The target is a lipoate–protein ligase from the TACK group.

Target sequence: MNAVKVDAELKVPGGKLVRVELEVDGGLIREAKITGDFFLYPEEAIFKLEESLKGVGVDANFEDLISNLLVRMDAQLLGASPLDLANVIRKALSKMKS

Starting minibinder sequence: SRRFEYARRFMKSKEFREFMREIFKEYRRQVKGKSAEERREIDEEFIERFEEFMEYMERKEEEQ

All structures and binding outcomes here are computed predictions, with no affinity measurements behind them.

The first trial introduced R8H, M11R and F24Y into the starting binder. R8 had lain against target K33 and F47 and formed a salt bridge with E50; M11 had touched target E43, E44 and F47, and F24 target Y41 and Q76. The model predicted severely impaired binding, and the starting design remained the incumbent. The variant could not be placed reliably. Histidine lacks arginine's reach and dependable charge, so the salt bridge was one plausible casualty.

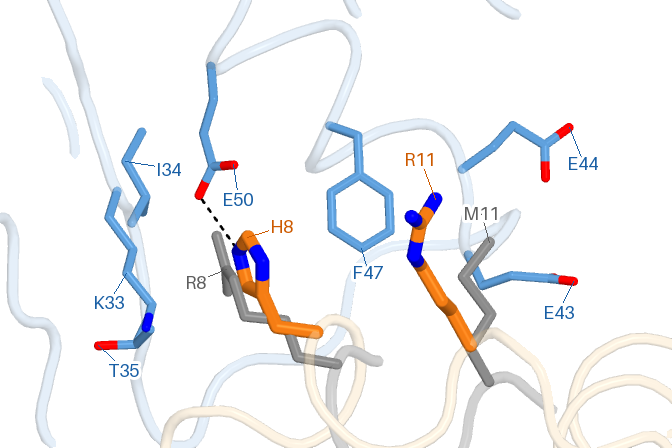
R8H and M11R near target K33, E43, E44, F47 and E50, with old side chains gray, new ones orange and target residues blue. Each close-up shows one of several predicted models, with close polar atoms joined by dashes; some don't hold up in repeat predictions, and the text doesn't count them.

Trial 2 combined Y6F, F24A and F50M. Binder Y6 had no stable partner, while F24 rested on target Y41 and Q76, and F50 on target F39. Predicted engagement of the target waned sharply. No dependable structure emerged, but removing two aromatic rings probably cost nonpolar packing.

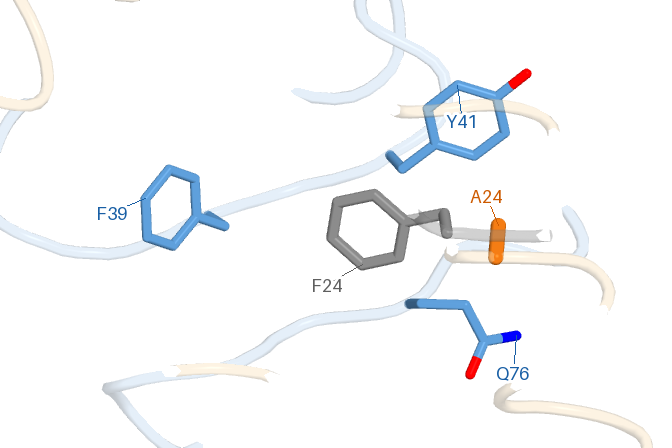
F24A beside target F39, Y41 and Q76.

Trial 3 made R21K, R39K, F46I and E51Q. Binder R21, R39 and F46 had grazed target Y41, Q76 and L78, respectively, and E51 had paired with target K16. With these substitutions, the binder was predicted to hold about as firmly, and the incumbent stayed. I46 settled against target L78, while Q51 only brushed target K16 and D37. Binder M20 and I23 gained packing on target F39, and I47 on target K16, although R28 lost a backbone hydrogen bond to target D74. Either the K16 salt bridge mattered little or the new packing offset its loss.

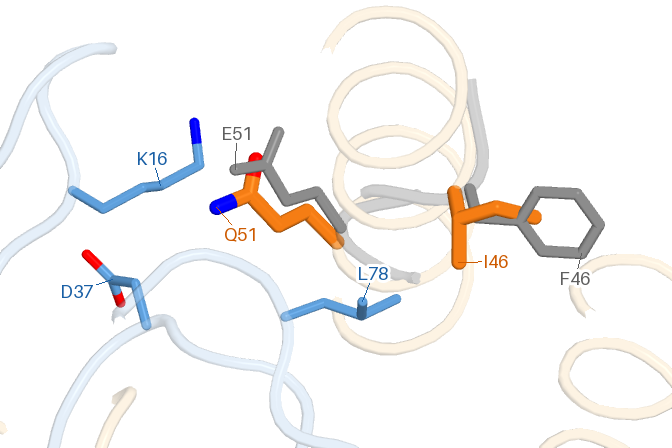
E51Q and F46I near target K16, D37 and L78.

Trial 4 tested D43F, F46L and E51A. Binder D43 had leaned on target L78, which F46 touched lightly, and E51 had bridged to target K16. In the model, the variant fell far short of the incumbent. Its binding mode was unresolved. Since the salt bridge had been expendable in trial 3, its loss alone seemed an incomplete explanation; a bulky ring at position 43 may have fitted poorly.

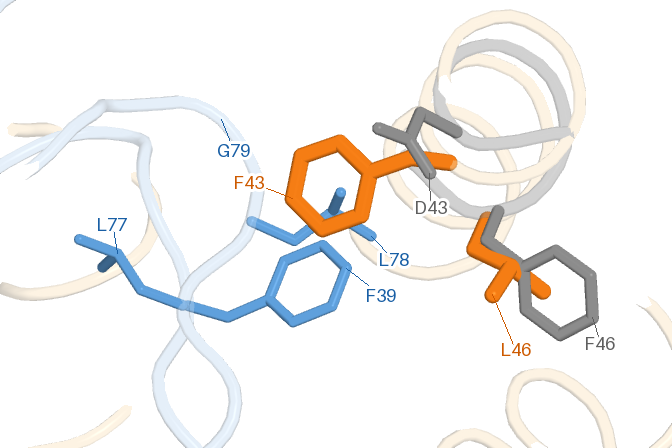
D43F and F46L overlaid on the incumbent's pose, near target F39, L78 and G79.

Trial 5 brought R8M, R21H and E51M. Binder R8 and E51 had formed salt bridges with target E50 and K16, and R21 had skimmed target Y41. Together the substitutions greatly lowered predicted affinity, leaving no credible pose. Methionine can mimic the nonpolar stem of a long charged residue, but could have preserved neither ion pair.

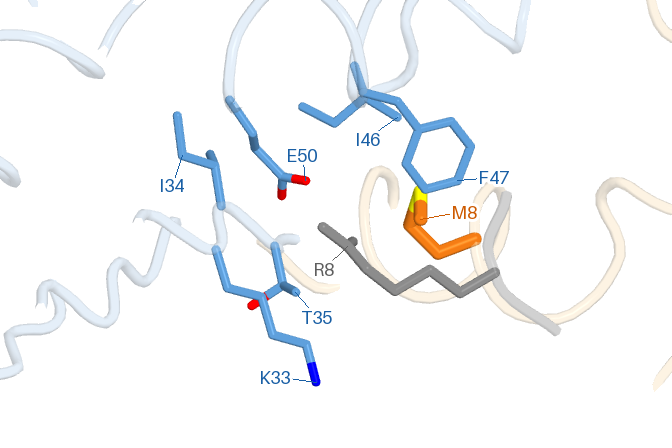
R8M overlaid on the incumbent's pose, near target K33, F47 and E50.

Trial 6 joined R8N, M20R, R21K and F24L. Binder R8 had paired with target E50, while M20, F24 and, faintly, R21 had met target Y41. Modelled binding was heavily impaired, and the contacts could not be established. R21K had appeared in a tolerated variant, so suspicion fell on the shortened position 8 and on the added charge and lost ring beside target Y41.

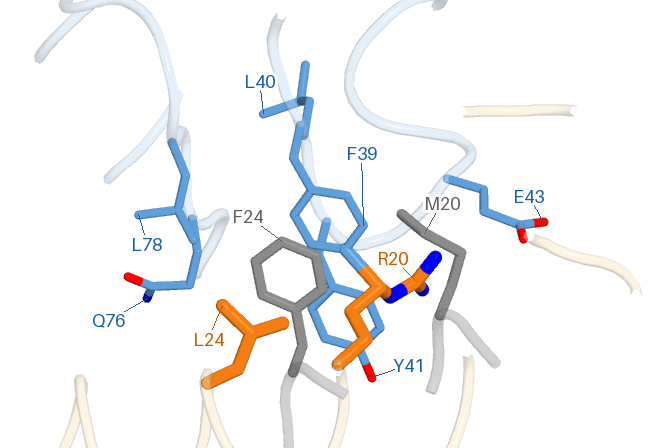
F24L and M20R near target F39, Y41, Q76 and L78.

Trial 7 comprised Y6F, R8K, F24H and R28Y. Binder Y6 had no regular contact, R8 bridged to target E50, F24 lay on target Y41 and Q76, and R28 held target D74 by both side chain and backbone. Computed engagement dropped steeply, with no trustworthy placement. Keeping a positive charge at position 8 was not enough in this combination, perhaps because tyrosine could not pair with target D74 and histidine offered a smaller, more polar ring.

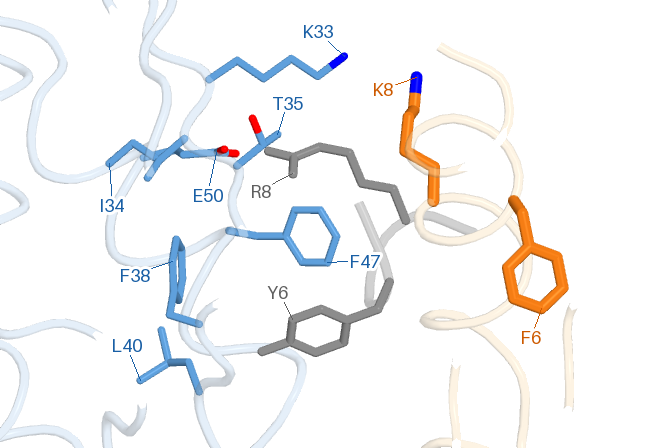
R8K and Y6F overlaid on the incumbent's pose, near target K33, F38, F47 and E50.

Trial 8 applied R8Y, M11R, R21L and F50Y. Binder R8 and M11 had shared target F47, with R8 also reaching E50; R21 had brushed target Y41, and F50 had covered target F39. The binder was predicted to hold less firmly than the incumbent. Its position was uncertain, though the forfeited E50 salt bridge was again a possible cause.

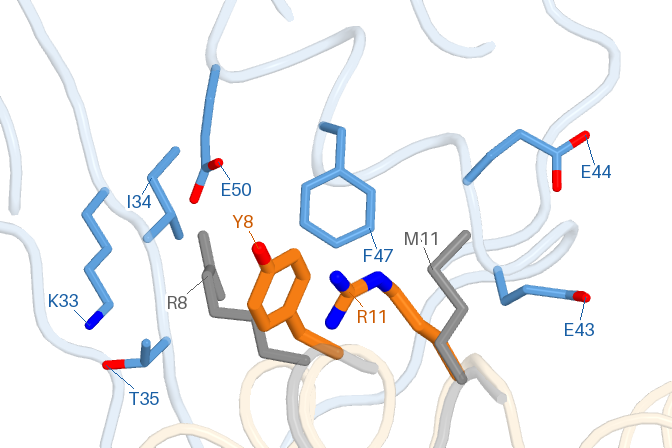
R8Y and M11R overlaid on the incumbent's pose, near target K33, E43, F47 and E50.

Trial 9 made F24H, R28K and F50Q. The binder's two phenylalanines had contacted target Y41, Q76 and F39, and R28 had engaged target D74. The variant underperformed the incumbent in the prediction and yielded no reliable complex. More polar side chains plausibly made poorer partners for the target's aromatic rings.

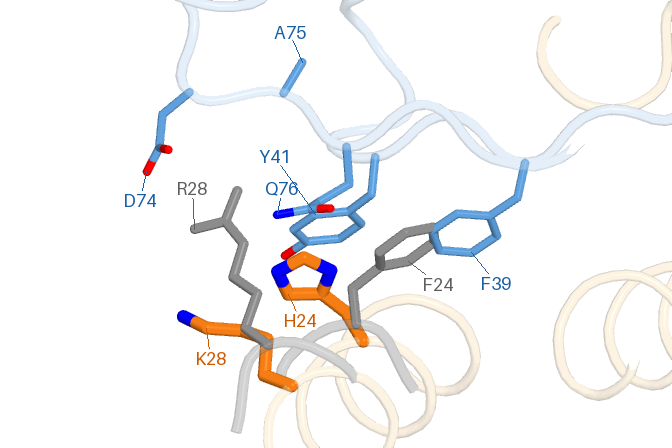
F24H and R28K near target Y41, D74 and Q76.

Trial 10 combined F16Y, I47L, F50G and E51Y. Binder F16 had lacked a steady partner, I47 had touched target F39 and L78, F50 target F39, and E51 target K16. The set raised predicted affinity and became the incumbent. Y51 lay against target K16, D37 and F39 and hydrogen-bonded to the D37 backbone. L47 added target G79 to its contacts, Y16 grazed target E43, and M20 reached target F39, which G50 scarcely met. Tyrosine, offering both a ring and a hydroxyl, may have taken over the packing surrendered at position 50, although no substitution was tested alone.

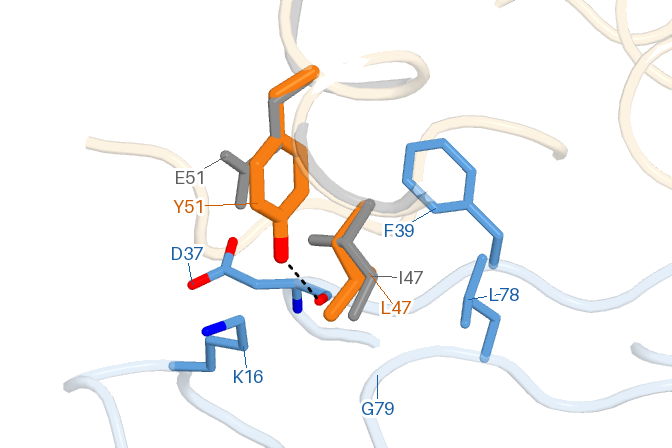
I47L and E51Y near target K16, D37, F39, L78 and G79.

Trial 11 added R2E, R8A, F24V and Y27I to this incumbent. Binder R2 had no lasting contact, and R8 engaged target K33, F47, E50 and the I34 backbone. F24 spanned target F39, Y41, Q76 and L78, while Y27 met target L78. The model indicated greatly impaired binding. The binder shifted: A8 touched only target T35, V24 kept only target Y41 and Q76, and I27 stayed on target L78. Binder F4 found target E9 and V18, but M11 left target F47. The smaller side chains at 8 and 24 apparently could not maintain the original seating.

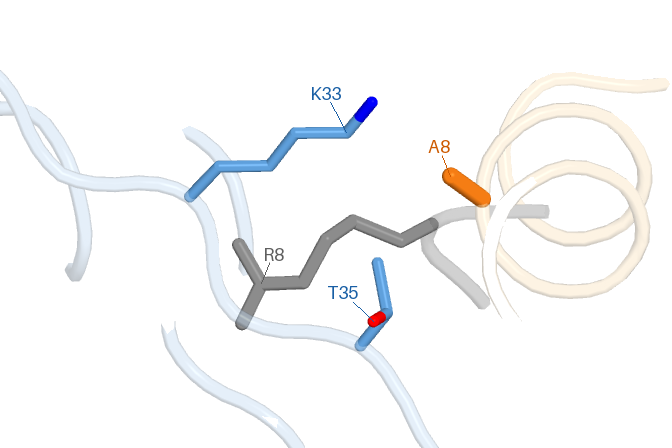
R8A near target K33 and T35, with the incumbent overlaid on the variant's pose.

Trial 12 tested R3S, L47A and G50S. Binder R3 had skimmed target L17, G36 and D37; L47 had nestled against target F39, L78 and G79; and G50 had grazed target F39. Predicted engagement weakened drastically, and no pose was secure. Truncating leucine, the most involved of these residues, was the likeliest cause.

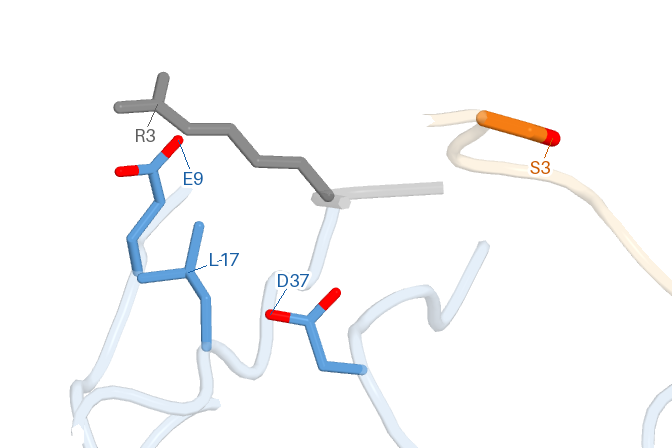
R3S overlaid on the incumbent's pose, near target E9, L17 and D37.

Trial 13 introduced F4E, A7K and I23L. Binder F4 had only brushed target G36, and neither A7 nor I23 had a consistent partner. With these changes, the binder was predicted to hold more firmly, and all were carried forward. K7 hydrogen-bonded to the backbone of target G36 and F38 and lay along F39. E4 met target T35, and L23 grazed target L78. Binder Y27 and F46 gained packing on target Q76 and L78, while E5, Y6 and R8 lost theirs on target T35, F39 and F47, respectively. Lysine's long stem and terminal amine probably helped by reaching backbone carbonyls inaccessible to alanine.

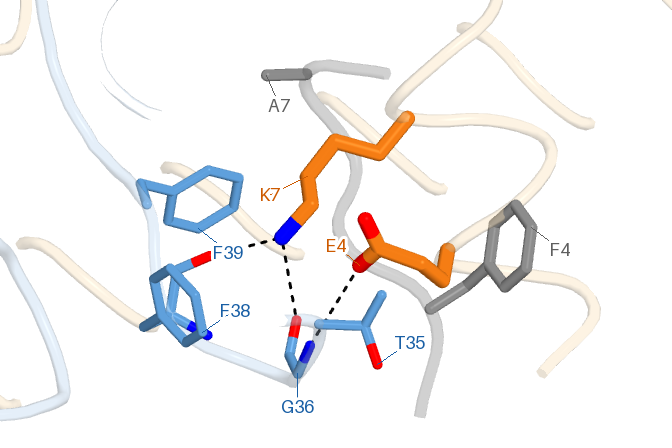
F4E and A7K near target T35, G36, F38 and F39.

Trial 14 made F10L, V31L and D43E. Of these binder residues, only D43 had a steady contact, with target L78. The variant outperformed the incumbent in the model and replaced it. Binder E43 retained that contact and added a hydrogen bond to the backbone of target G79, presumably through the reach of its extra methylene. Neither leucine engaged the target, though an effect on the binder's own helices could not be excluded.

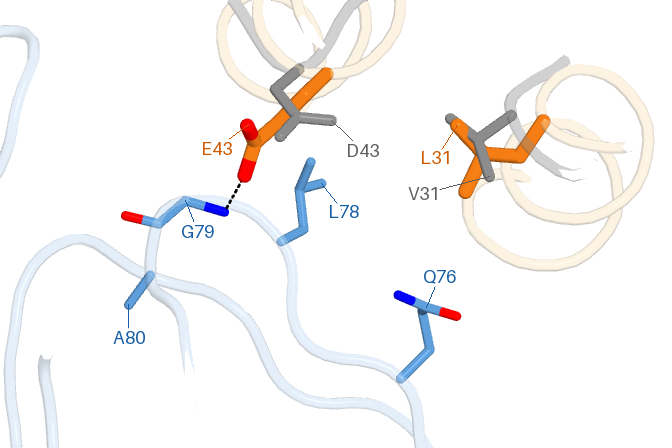
D43E and V31L near target Q76, L78, G79 and A80.

Trial 15 combined F24V, Y27I, Y51D and M54V. Binder F24 had covered target F39, L40, Y41, Q76 and L78, and Y27 target Q76 and L78. Y51 had engaged target K16, D37 and F39, and M54 target F39. The substitutions sharply lowered predicted affinity. V24 retained only target Y41 and Q76, I27 only target L78, and V54 still met target F39. D51 formed a salt bridge with target K16 but gave up tyrosine's packing and hydrogen bond, while binder M11 lost target E43 and F47. An ion pair seemed poor compensation for so much aromatic surface.

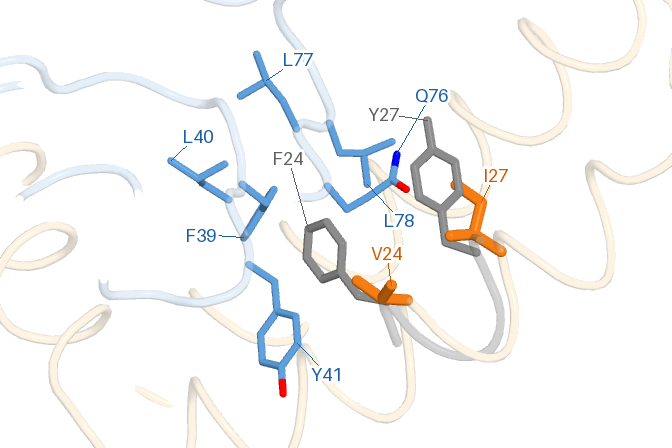
F24V and Y27I near target F39, L40, Y41, Q76 and L78.

Trial 16 tested R17G, L31F and L47A. Binder R17 had formed salt bridges with target E43 and E44, L31 had no steady partner, and L47 had fitted against target K16, F39, L78 and G79. Modelled binding was impaired, and the incumbent stood. G17 and A47 made only glancing contacts, F31 found no partner, and binder E43 lost its hydrogen bond to target G79. Lost charge pairing, lost packing and glycine's poor helix propensity could all have contributed.

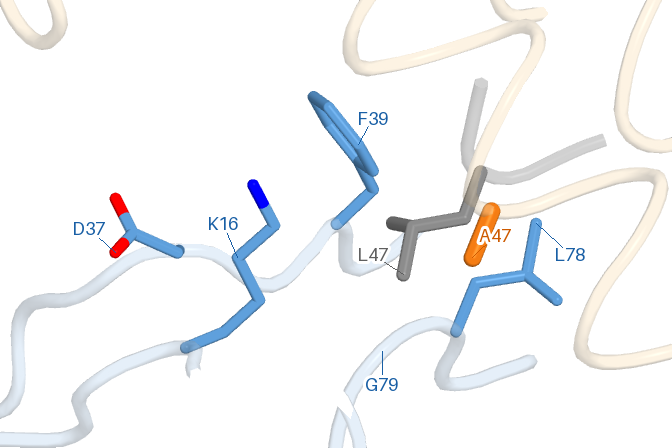
L47A near target K16, D37, F39, L78 and G79.

The best design was that of trial 14, carrying F4E, A7K, F10L, F16Y, I23L, V31L, D43E, I47L, F50G and E51Y. It had a confidently modelled interface and was predicted to bind far better than the starting design.

Final sequence: SRREEYKRRLMKSKEYREFMRELFKEYRRQLKGKSAEERREIEEEFLERGYEFMEYMERKEEEQ

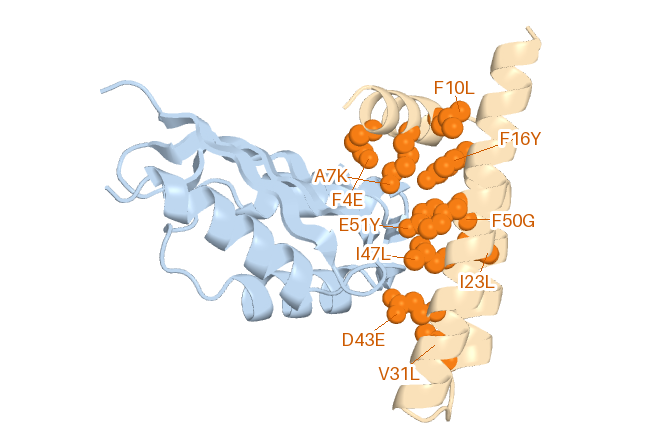
The whole final complex, with the target pale blue, the binder pale orange and side chains that differ from the start as orange spheres.

The predictions favored broad nonpolar coverage of target F39, Y41 and L78, supplied by binder M20, F24, Y27, L47, Y51 and M54, with M11 on target F47. That called for an aromatic ring at 24, a full-sized aliphatic chain at 47, and a tyrosine at 51 able both to pack and to bond to target D37. Around this patch they favored long polar side chains: binder R8, R17 and R28 paired with target E50, E43/E44 and D74, while binder K7 and E43 reached the target backbone at G36/F38 and G79.

Every variant that replaced R8 or F24, or cut position 47 to alanine, fared worse in the model, whereas the salt bridge to target K16 and the ring at binder position 50 could be given up. Because substitutions always came in groups, these preferences remain inferences, but they argue against shrinking the central hydrophobic residues or trading their packing for charge.